Designing a minibinder against DotC

The surface to be covered on DotC, the defect in organelle trafficking protein of Piscirickettsia, is mostly helical and mixes hydrophobic side chains with polar and charged ones. Every structure here is modeled, so read each effect on binding as a prediction, not a measurement.

Target sequence: MIDHALYSLEQLSNLNASNQSAYYQQQEQHLTIRLRAVKETALSLGAQAGLAAEAKIIDSFLVSYSDKLDKIFNFNQLLLQSNVLPPVISDSSNSVNVEQGAQSIRVAGRSYKIISQVRFVTAPPTWRDYLYLNYSKPELPNKILLPQNTEEETLWKESVTQGWQQGIRQAVTIYKINLNRLVRDYTGMVLYKKLLTEGLVSPVYVAKKYQGVTGDKNKVTIDDWTWAIKDKPGLQIKSQLWQPVVGKKP

Starting binder, 68 residues: NRRTRIKELLEATIPFIEAQHEAFDLFEALSSSDDDDDDDDDDRDALAAADDSKKKTKKSRRRALRRL

Predicted starting complex, target first:
Amino acid sequence: MIDHALYSLEQLSNLNASNQSAYYQQQEQHLTIRLRAVKETALSLGAQAGLAAEAKIIDSFLVSYSDKLDKIFNFNQLLLQSNVLPPVISDSSNSVNVEQGAQSIRVAGRSYKIISQVRFVTAPPTWRDYLYLNYSKPELPNKILLPQNTEEETLWKESVTQGWQQGIRQAVTIYKINLNRLVRDYTGMVLYKKLLTEGLVSPVYVAKKYQGVTGDKNKVTIDDWTWAIKDKPGLQIKSQLWQPVVGKKP
Amino acid sequence: NRRTRIKELLEATIPFIEAQHEAFDLFEALSSSDDDDDDDDDDRDALAAADDSKKKTKKSRRRALRRL
């Protein structure tokens, strides 16, 4: 690059691969960096495209089940008063095995846990909120990162194929995670309603507070009300509270 | 293979959720069949402080002042 000095006959006579100058090493590093960049670009593009392609197929499959899923995941029936979504109860002794159709539920002991608390919602959740993947196709990379010779074309094709397969596997993994989360949340809300009738959890209390006249110099609201959750559900683990109030007689 | 597995997972989930509904519906039927009167009674808890306007709703079946 900057070598304006002439080579000596001795220097040229003694060249071999093992005594190569930093120049040859630097060239190899530069070529390796380029090939790595082409490979990484192909892997990334392939993965994003494979993810988007499989996600679209999964979403289309889910559309074909829409009627059935709408019937079985009915969050609207689970809403509490004042548009409050129930807490999610987990039964740590019962595990949902989605891969085997949940045929093996273990009941070795009863251990319940609140893993998500009540909240106000404007509309009940739907299975669509959980399961649709909605991945967009990727943008193509900068032209300089596209293959420019036969070696790079071969590397590109191998790497894009590898990336595509990784993207497909990722879409399936995300689907499984989302399905497990949907099942967990839905069955946990159903479980809350069951435990509520059995006295094992406390109800939610919603209060409204009259604010009267509110506002500032530019806006006034009259008869303003706010809604607040006063008491959140808790687990009742003490069995004496399940019994009639025998000890309450003073 | 992958798509078959996705279908199998969803199809296994459906009867599991349906079984949860069936158990829940049975329990609801048993617990609500005669519950006109003592349901909630206890909201005796009653909390705060909603006002008179509340008493003109379906709460009229309960004591009008049943809120804390």
């Amino acid at each position: 690059m900057i070598d304006h000095a002439l080579y000596s006959l001795e220097q040229l006579s003694n060249l071999n691969a093992s005594n190569q100058s930093a120049y040859y090493q630097q060239q190899e590093q530069h070529l390796t960096i380029r090939l790595r960049a082409v490979k990484e670009t192909a892997l990334s593009l392939g993965a994003q495209a494979g993810l988007a392609a499989e996600a679209k197929i999964i979403d289309s499959f889910l559309v074909s089940y829409s009627d059935k899923l709408d019937k079985i995941f009915n969050f609207n029936q689970l809403l509490l008063q004042s548009n409050v979504l129930p807490p999610v109860i987990s039964d740590s002794s019962n595990s949902v095995n989605v891969e085997q159709g949940a045929q093996s539920i273990r009941v070795a002991g009863r251990s319940y846990k609140i893993i998500s608390q009540v909240r106000f919602v404007t509309a009940p959740p739907t299975w669509r909120d959980y399961l649709y993947l909605n991945y967009s196709k990727p943008e193509l990379p900068n032209k300089i990162l596209l293959p420019q010779n036969t070696e790079e074309e071969t590397l590109w094709k191998e790497s894009v194929t590898q990336g595509w397969q990784q993207g497909i596997r990722q879409a399936v993994t995300i689907y499984k995670i989302n399905l497990n989360r949907l099942v967990r949340d839905y069955t946990g809300m159903v479980l809350y309603k069951k435990l509520l009738t059995e006295g094992l959890v406390s109800p939610v209390y919603v209060a409204k507070k009259y604010q009267g006249v509110t506002g500032d110099k530019n806006k006034v609201t009259i008869d303003d009300w706010t809604w607040a959750i006063k008491d959140k559900p808790g687990l009742q683990i003490k069995s004496q509270l399940w019994q009639p109030v025998v000890g309450k007689k003073p | 293979n992958r798509r078959t597995r996705i279908k199998e997972l969803l199809e296994a989930t459906i009867p599991f959720i349906e079984a949860q509904h069936e158990a829940f519906d049975l329990f609801e039927a048993l617990s609500s069949s005669d519950d006109d009167d003592d349901d909630d009674d206890d909201d005796r808890d009653a909390l705060a402080a909603a006002d008179d306007s509340k008493k003109k709703t379906k709460k009229s079946r309960r004591r009008a002042l049943r809120r804390l």

Each mutant is built from and compared with the reference, the best design so far. Initially this is the starting binder, which has no reliable placement on DotC. Mutations always name binder residues.

1. p.Ile14Leu is a predicted loss for binding. The swap, in helix 1, keeps the hydrophobicity but moves the side chain's branch point. Neither version docks convincingly, so contacts cannot explain the loss.

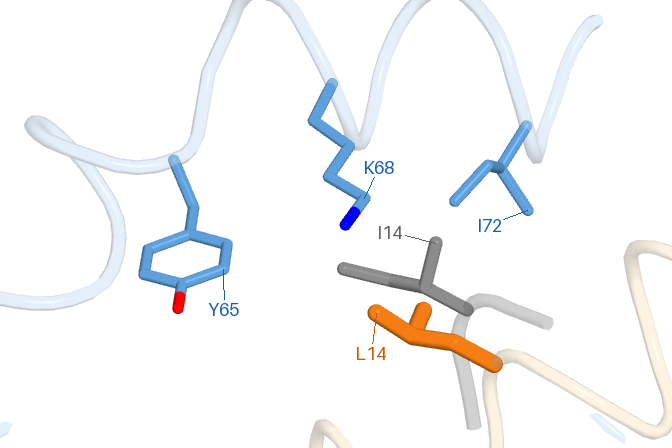
p.Ile14Leu with target Tyr65, Lys68 and Ile72; in close-ups, the old side chain is gray, the new one orange and target residues blue. Dashes in these pictures mark polar contacts in a single prediction; a bond that most other predictions lack is treated as absent in the text.

2. The takeaway for p.Arg2Val/p.Glu11Gln/p.Phe27Leu is that predicted binding deteriorates. Helix 1 gives up two charges and an aromatic ring. Placement stays uncertain, and no single mutation can be blamed.

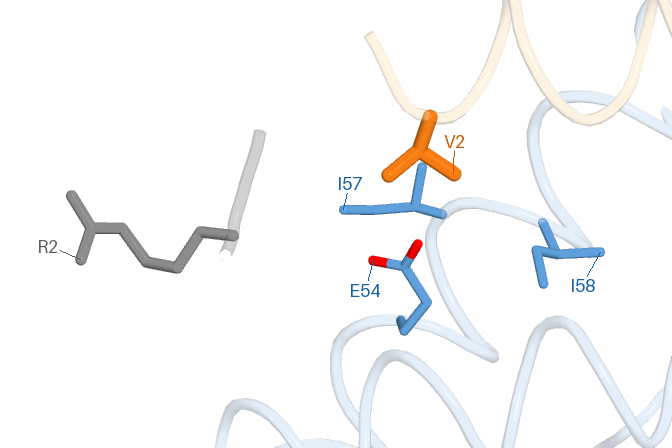
p.Arg2Val with target Glu54, Ile57 and Ile58, the old binder overlaid on the new pose.

3. The model says p.Phe16Tyr/p.Glu18Asp/p.Phe24Arg weakens the interface. Helix 1 gains a hydroxyl, has an acid shortened and trades a ring for a positive charge. Less hydrophobic surface may matter, but no dependable pose supports that inference.

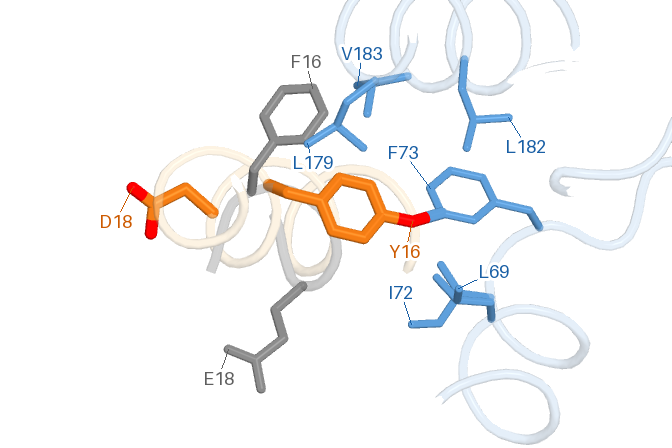
p.Phe16Tyr/p.Glu18Asp with target Leu69, Ile72, Phe73, Leu179, Leu182 and Val183, the old binder overlaid on the new pose.

4. For p.Leu47Val, the computed binding call is about unchanged relative to the reference. This trims a hydrophobic side chain in helix 2 without settling the binder on the target. The reference stays.

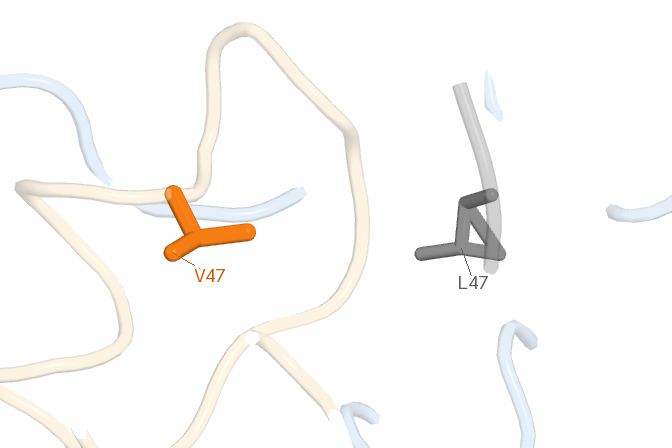
p.Leu47Val, the old binder overlaid on the new pose, with no target residue near enough to draw.

5. p.Ile6Thr/p.Glu11Met/p.Glu18Thr renders the binder less potent in the prediction. Helix 1 loses two acids and takes on two threonines, which generally suit helices poorly. That is a possible cost, though the docking is too uncertain to identify lost contacts.

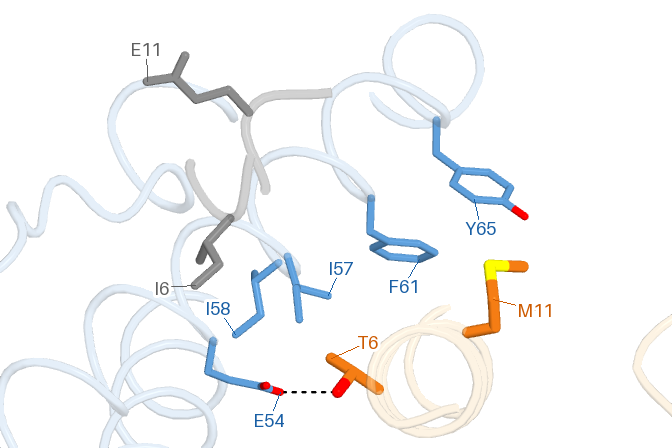
p.Ile6Thr/p.Glu11Met with target Glu54, Ile57, Ile58, Phe61 and Tyr65, the old binder overlaid on the new pose.

6. p.Leu9Phe/p.Asp42Ala/p.Ala48Gly is a modeled loss for binding. Helix 1 gains a bulky ring, while helix 2 loses a charge and acquires a flexible glycine. The binder remains unplaced and the cause unresolved.

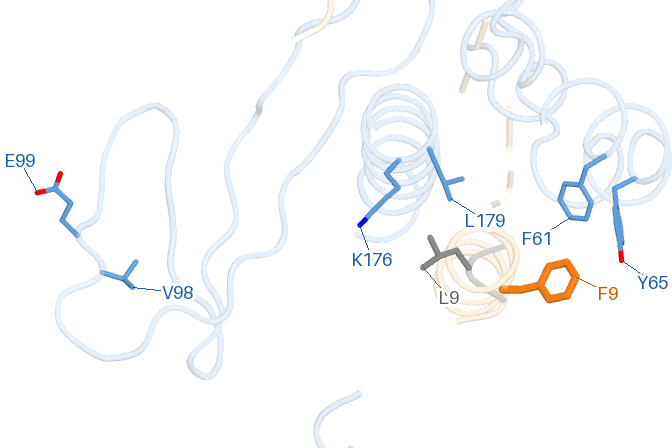
p.Leu9Phe with target Phe61, Tyr65, Val98, Glu99, Lys176 and Leu179.

7. With p.Ile14Glu, expected binding deteriorates. An acid replaces a hydrocarbon, again without a trustworthy pose. Since leucine also fares worse here, charge alone cannot explain both results; isoleucine's shape may matter.

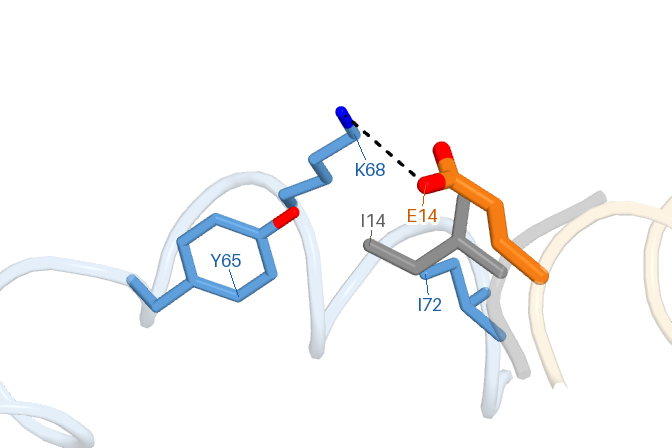
p.Ile14Glu with target Tyr65, Lys68 and Ile72.

8. The model says p.Ile6Met/p.Ile17Phe/p.Glu18Lys weakens the interface. Two hydrophobic side chains in helix 1 change shape and a charge reverses. There are no reliable contacts to separate these effects.

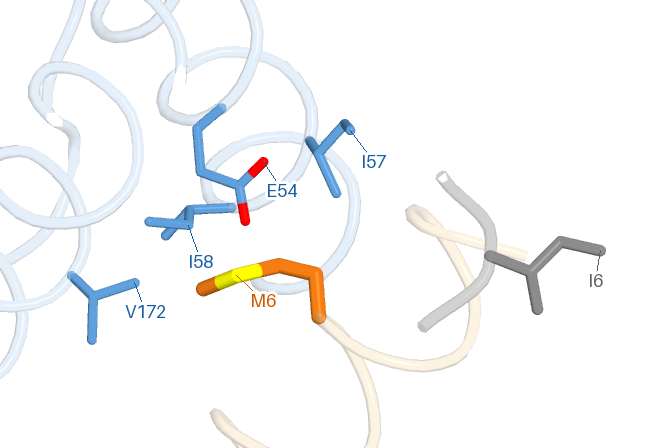
p.Ile6Met with target Glu54, Ile57, Ile58 and Val172, the old binder overlaid on the new pose.

9. For p.Ile14Leu/p.Gln20Asn/p.Glu22Arg, the computed call is weaker binding than the reference. Shortening an amide and reversing a charge in helix 1 do not rescue the leucine of mutant 1, and docking remains unresolved.

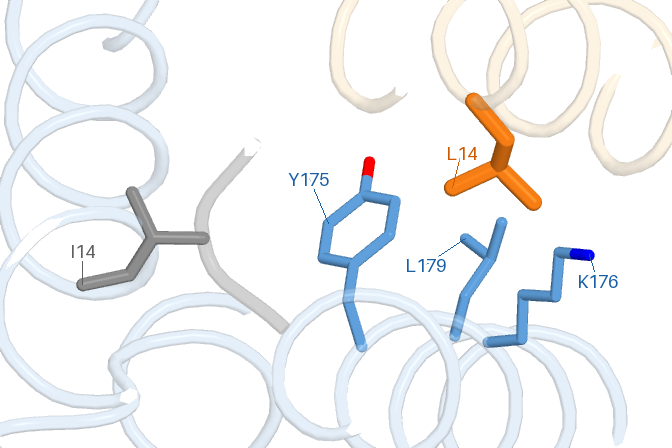
p.Ile14Leu with target Tyr175, Lys176 and Leu179, the old binder overlaid on the new pose.

10. p.Leu10Met lowers the binder's predicted potency. Methionine keeps this helix 1 position hydrophobic but is unbranched and more flexible. It may fit less snugly, although neither version is placed well enough to tell.

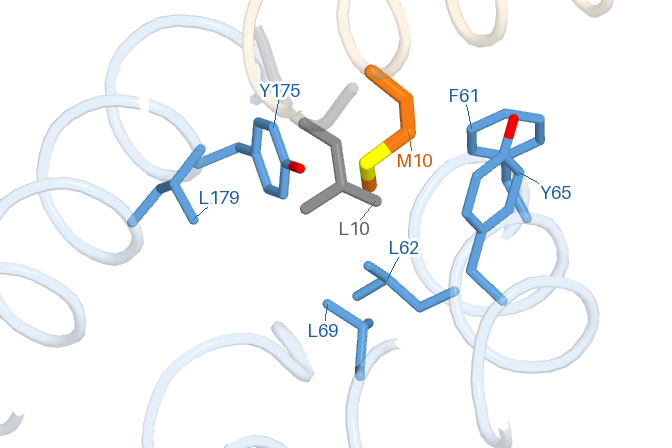
p.Leu10Met with target Phe61, Leu62, Tyr65, Leu69, Tyr175 and Leu179.

11. p.Phe16Tyr/p.Glu18Asn/p.Phe27Met is roughly binding-neutral in the model. Helix 1 gains a hydroxyl and loses a charge and a ring. A tie between two poorly placed binders says little about tolerance, and the starting design remains the reference.

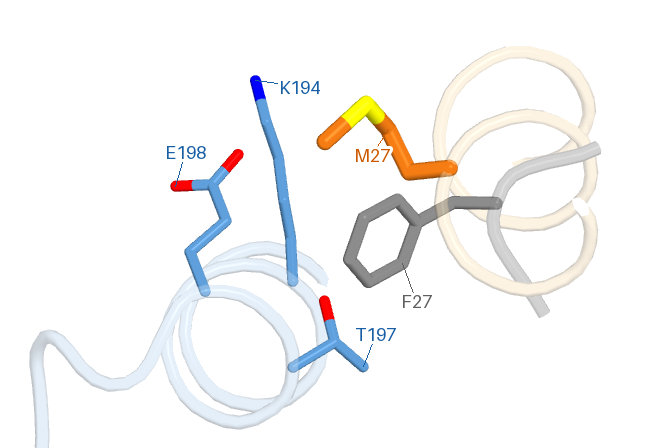
p.Phe27Met with target Lys194, Thr197 and Glu198.

12. The takeaway for p.His21Asn is that predicted binding improves greatly. The binder now has a defined pose, in which its Asn21, in helix 1, hydrogen-bonds to the backbone of target Ile72 and to target Tyr186, and also rests against that tyrosine. A compact amide can both donate and accept hydrogen bonds, and it plausibly fits where histidine's larger ring does not. This mutant becomes the reference.

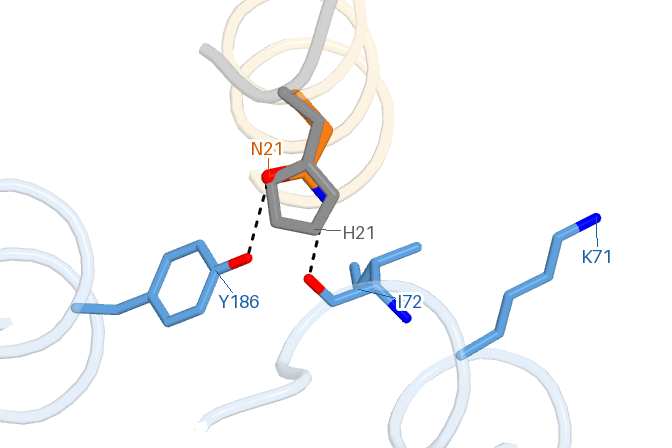
p.His21Asn with target Lys71, Ile72 and Tyr186.

13. The model says p.Gln20Asp/p.Leu30Val/p.Leu65Phe weakens the interface. Binder Gln20 lies against target Thr187 and hydrogen-bonds to it, whereas the shorter Asp20 only grazes target Thr187 and Val190. Binder position 30 loses its contact with target Gly247, and position 65, in helix 2, has no consistent partner before or after. The pose moves, and the lost helix 1 contacts are a likely cost.

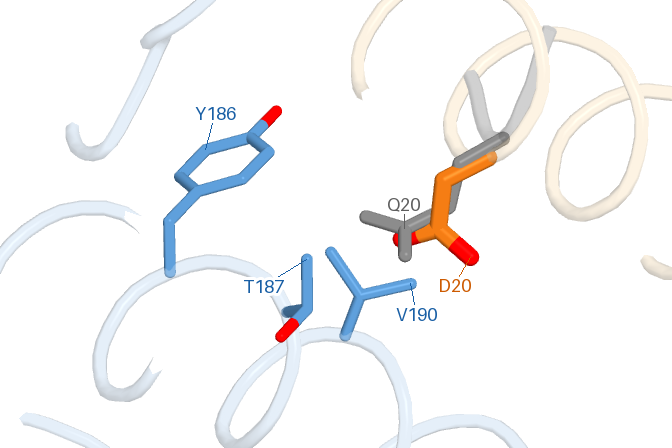
p.Gln20Asp with target Tyr186, Thr187 and Val190.

14. For p.Gln20Asp alone, the computed call is far weaker binding than the reference. The hydrogen bond to target Thr187 again disappears and the binder shifts, with its Arg2 leaving target Val172 and its Leu30 leaving target Gly247. In this setting, glutamine's reach seems to help hold helix 1 in place.

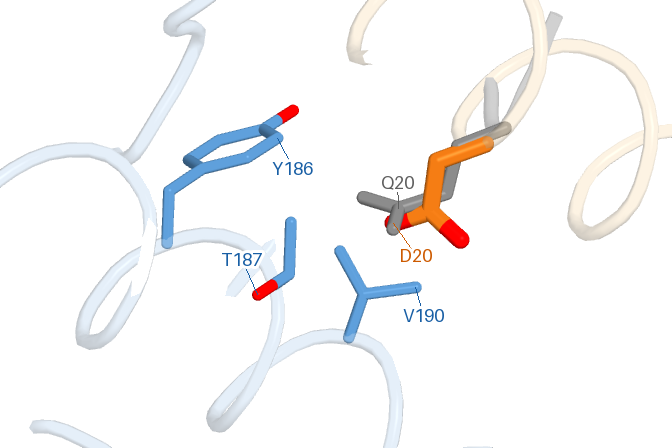
p.Gln20Asp with target Tyr186, Thr187 and Val190.

15. p.Gln20Asp/p.Phe24Leu/p.Arg61Tyr renders the binder far more potent in the prediction. Binder Asp20 still lacks the hydrogen bond but now sits against target Thr187 and Val190. Binder Leu24 keeps phenylalanine's contacts with target Val190 and Lys194, dropping Lys193. In helix 2, where Arg61 had no steady partner, binder Tyr61 hydrogen-bonds to target Asn180 and leans on Val183. As the pose shifts, binder Leu10 reaches target Leu179, binder Phe16 meets target Thr187, and binder Asn21 adds a hydrogen bond to target Gln77. Binder Leu9 and Arg5 leave target Lys176, the latter easing a likely repulsion, and binder Leu30 leaves target Gly247. Because Asp20 alone is harmful, the gain presumably depends on Leu24, Tyr61 or both. All three mutations enter the reference.

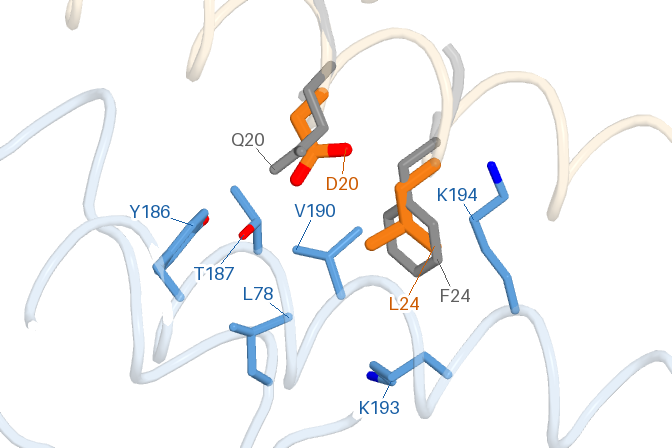
p.Phe24Leu/p.Gln20Asp with target Leu78, Tyr186, Thr187, Val190, Lys193 and Lys194.

16. p.Ile14Leu/p.Ala23Val/p.Leu65Phe is a large predicted loss for binding. Binder Ile14 touches target Tyr65, Lys68 and Ile72, but leucine misses the tyrosine. Binder position 23 stays off the interface, and position 65 keeps its contacts with target Lys176 and Asn180. Although binder Leu24 gains target Lys193, binder Leu10 loses target Leu179, and the salt bridge from binder Glu18 to target Lys68 breaks. Leu14 is the leading suspect, given mutant 1, but is not isolated here.

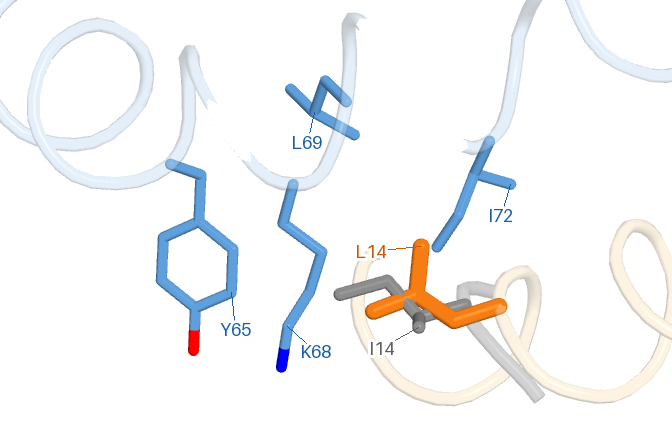
p.Ile14Leu with target Tyr65, Lys68, Leu69 and Ile72.

17. With p.Glu28Gln/p.Asp51Arg/p.Leu65Phe, expected binding holds about steady. Binder position 28 only brushes target Lys193 either way, while Arg51 in helix 2 brings a like charge near target Lys194, which the aspartate scarcely reached. Binder Phe65 preserves leucine's contacts, including a backbone hydrogen bond to target Lys176. Binder Leu68 gains contact with that lysine, but binder Leu10 loses target Leu179 and binder Tyr61 loses its hydrogen bond to target Asn180. These changes may be minor or may offset each other, and the reference stays.

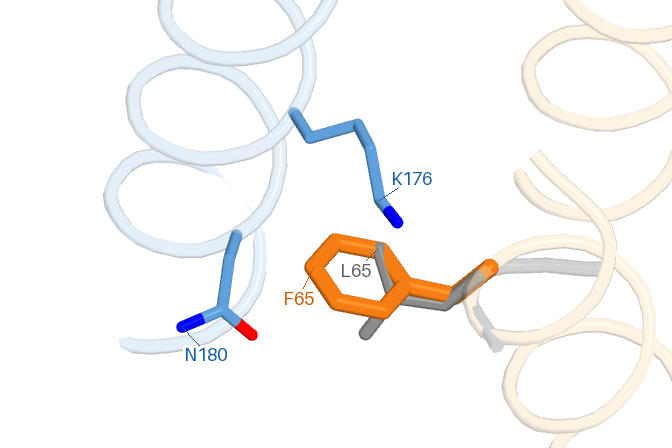
p.Leu65Phe with target Lys176 and Asn180.

18. The model says p.Arg3Ser/p.Glu11Tyr/p.Asn21His greatly weakens the interface. No reliable pose survives. In the reference, binder Arg3 forms a salt bridge with target Glu54 and touches Ile57, binder Glu11 hydrogen-bonds to target Tyr65, and binder Asn21 bonds to target Ile72, Gln77 and Tyr186. Restoring histidine undoes the mutation of mutant 12 and probably contributes, though the other two may also cost binding.

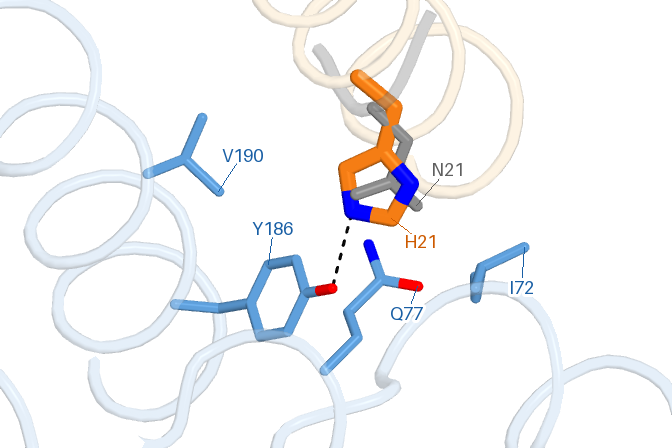
p.Asn21His with target Ile72, Gln77, Tyr186 and Val190.

The best design is mutant 15, which carries p.Gln20Asp/p.His21Asn/p.Phe24Leu/p.Arg61Tyr. It has a confidently modeled interface and is predicted to bind far better than the start.

Final binder: NRRTRIKELLEATIPFIEADNEALDLFEALSSSDDDDDDDDDDRDALAAADDSKKKTKKSYRRALRRL

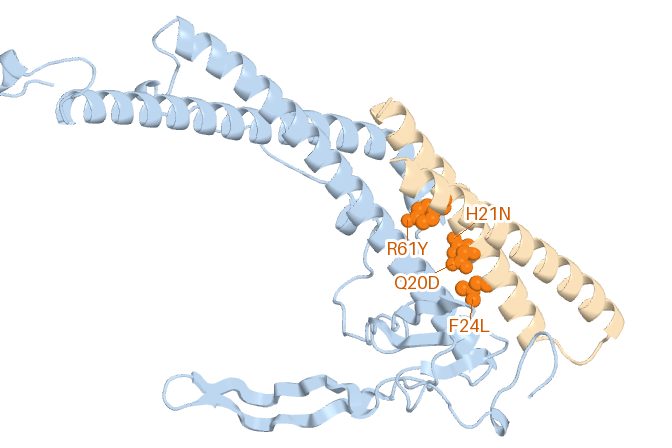
The final complex, with the target pale blue, the binder pale orange and side chains that differ from the start as orange spheres.

The predictions favor a binder whose first helix presents a hydrophobic stripe to DotC. Binder Ile6, Leu9, Leu10, Ile14, Phe16 and Ile17 cover the patch around target Phe61, Tyr65, Ile72, Tyr175, Leu179 and Val183. Farther along, binder Leu24 meets target Val190, and binder Phe27 reaches target Lys194 and Val245.

The best-supported polar feature is a small amide at binder position 21, bonding to the target's Ile72 backbone, Gln77 and Tyr186. The modeled interface also pairs basic binder residues 2 and 3 with target Glu54, and acids at 11 and 18 with target Tyr65 and Lys68, though none is tested alone. From helix 2, binder Tyr61 offers a ring to target Val183 and a hydrogen bond to Asn180, while position 65 appears to accept leucine or phenylalanine.

The predictions argue against histidine at binder position 21, leucine or glutamate at 14, and methionine at 10, the last two positions being tested singly only before the binder has a defined pose. They also disfavor introducing Asp20 by itself: it is part of a predicted gain only alongside Leu24 and Tyr61.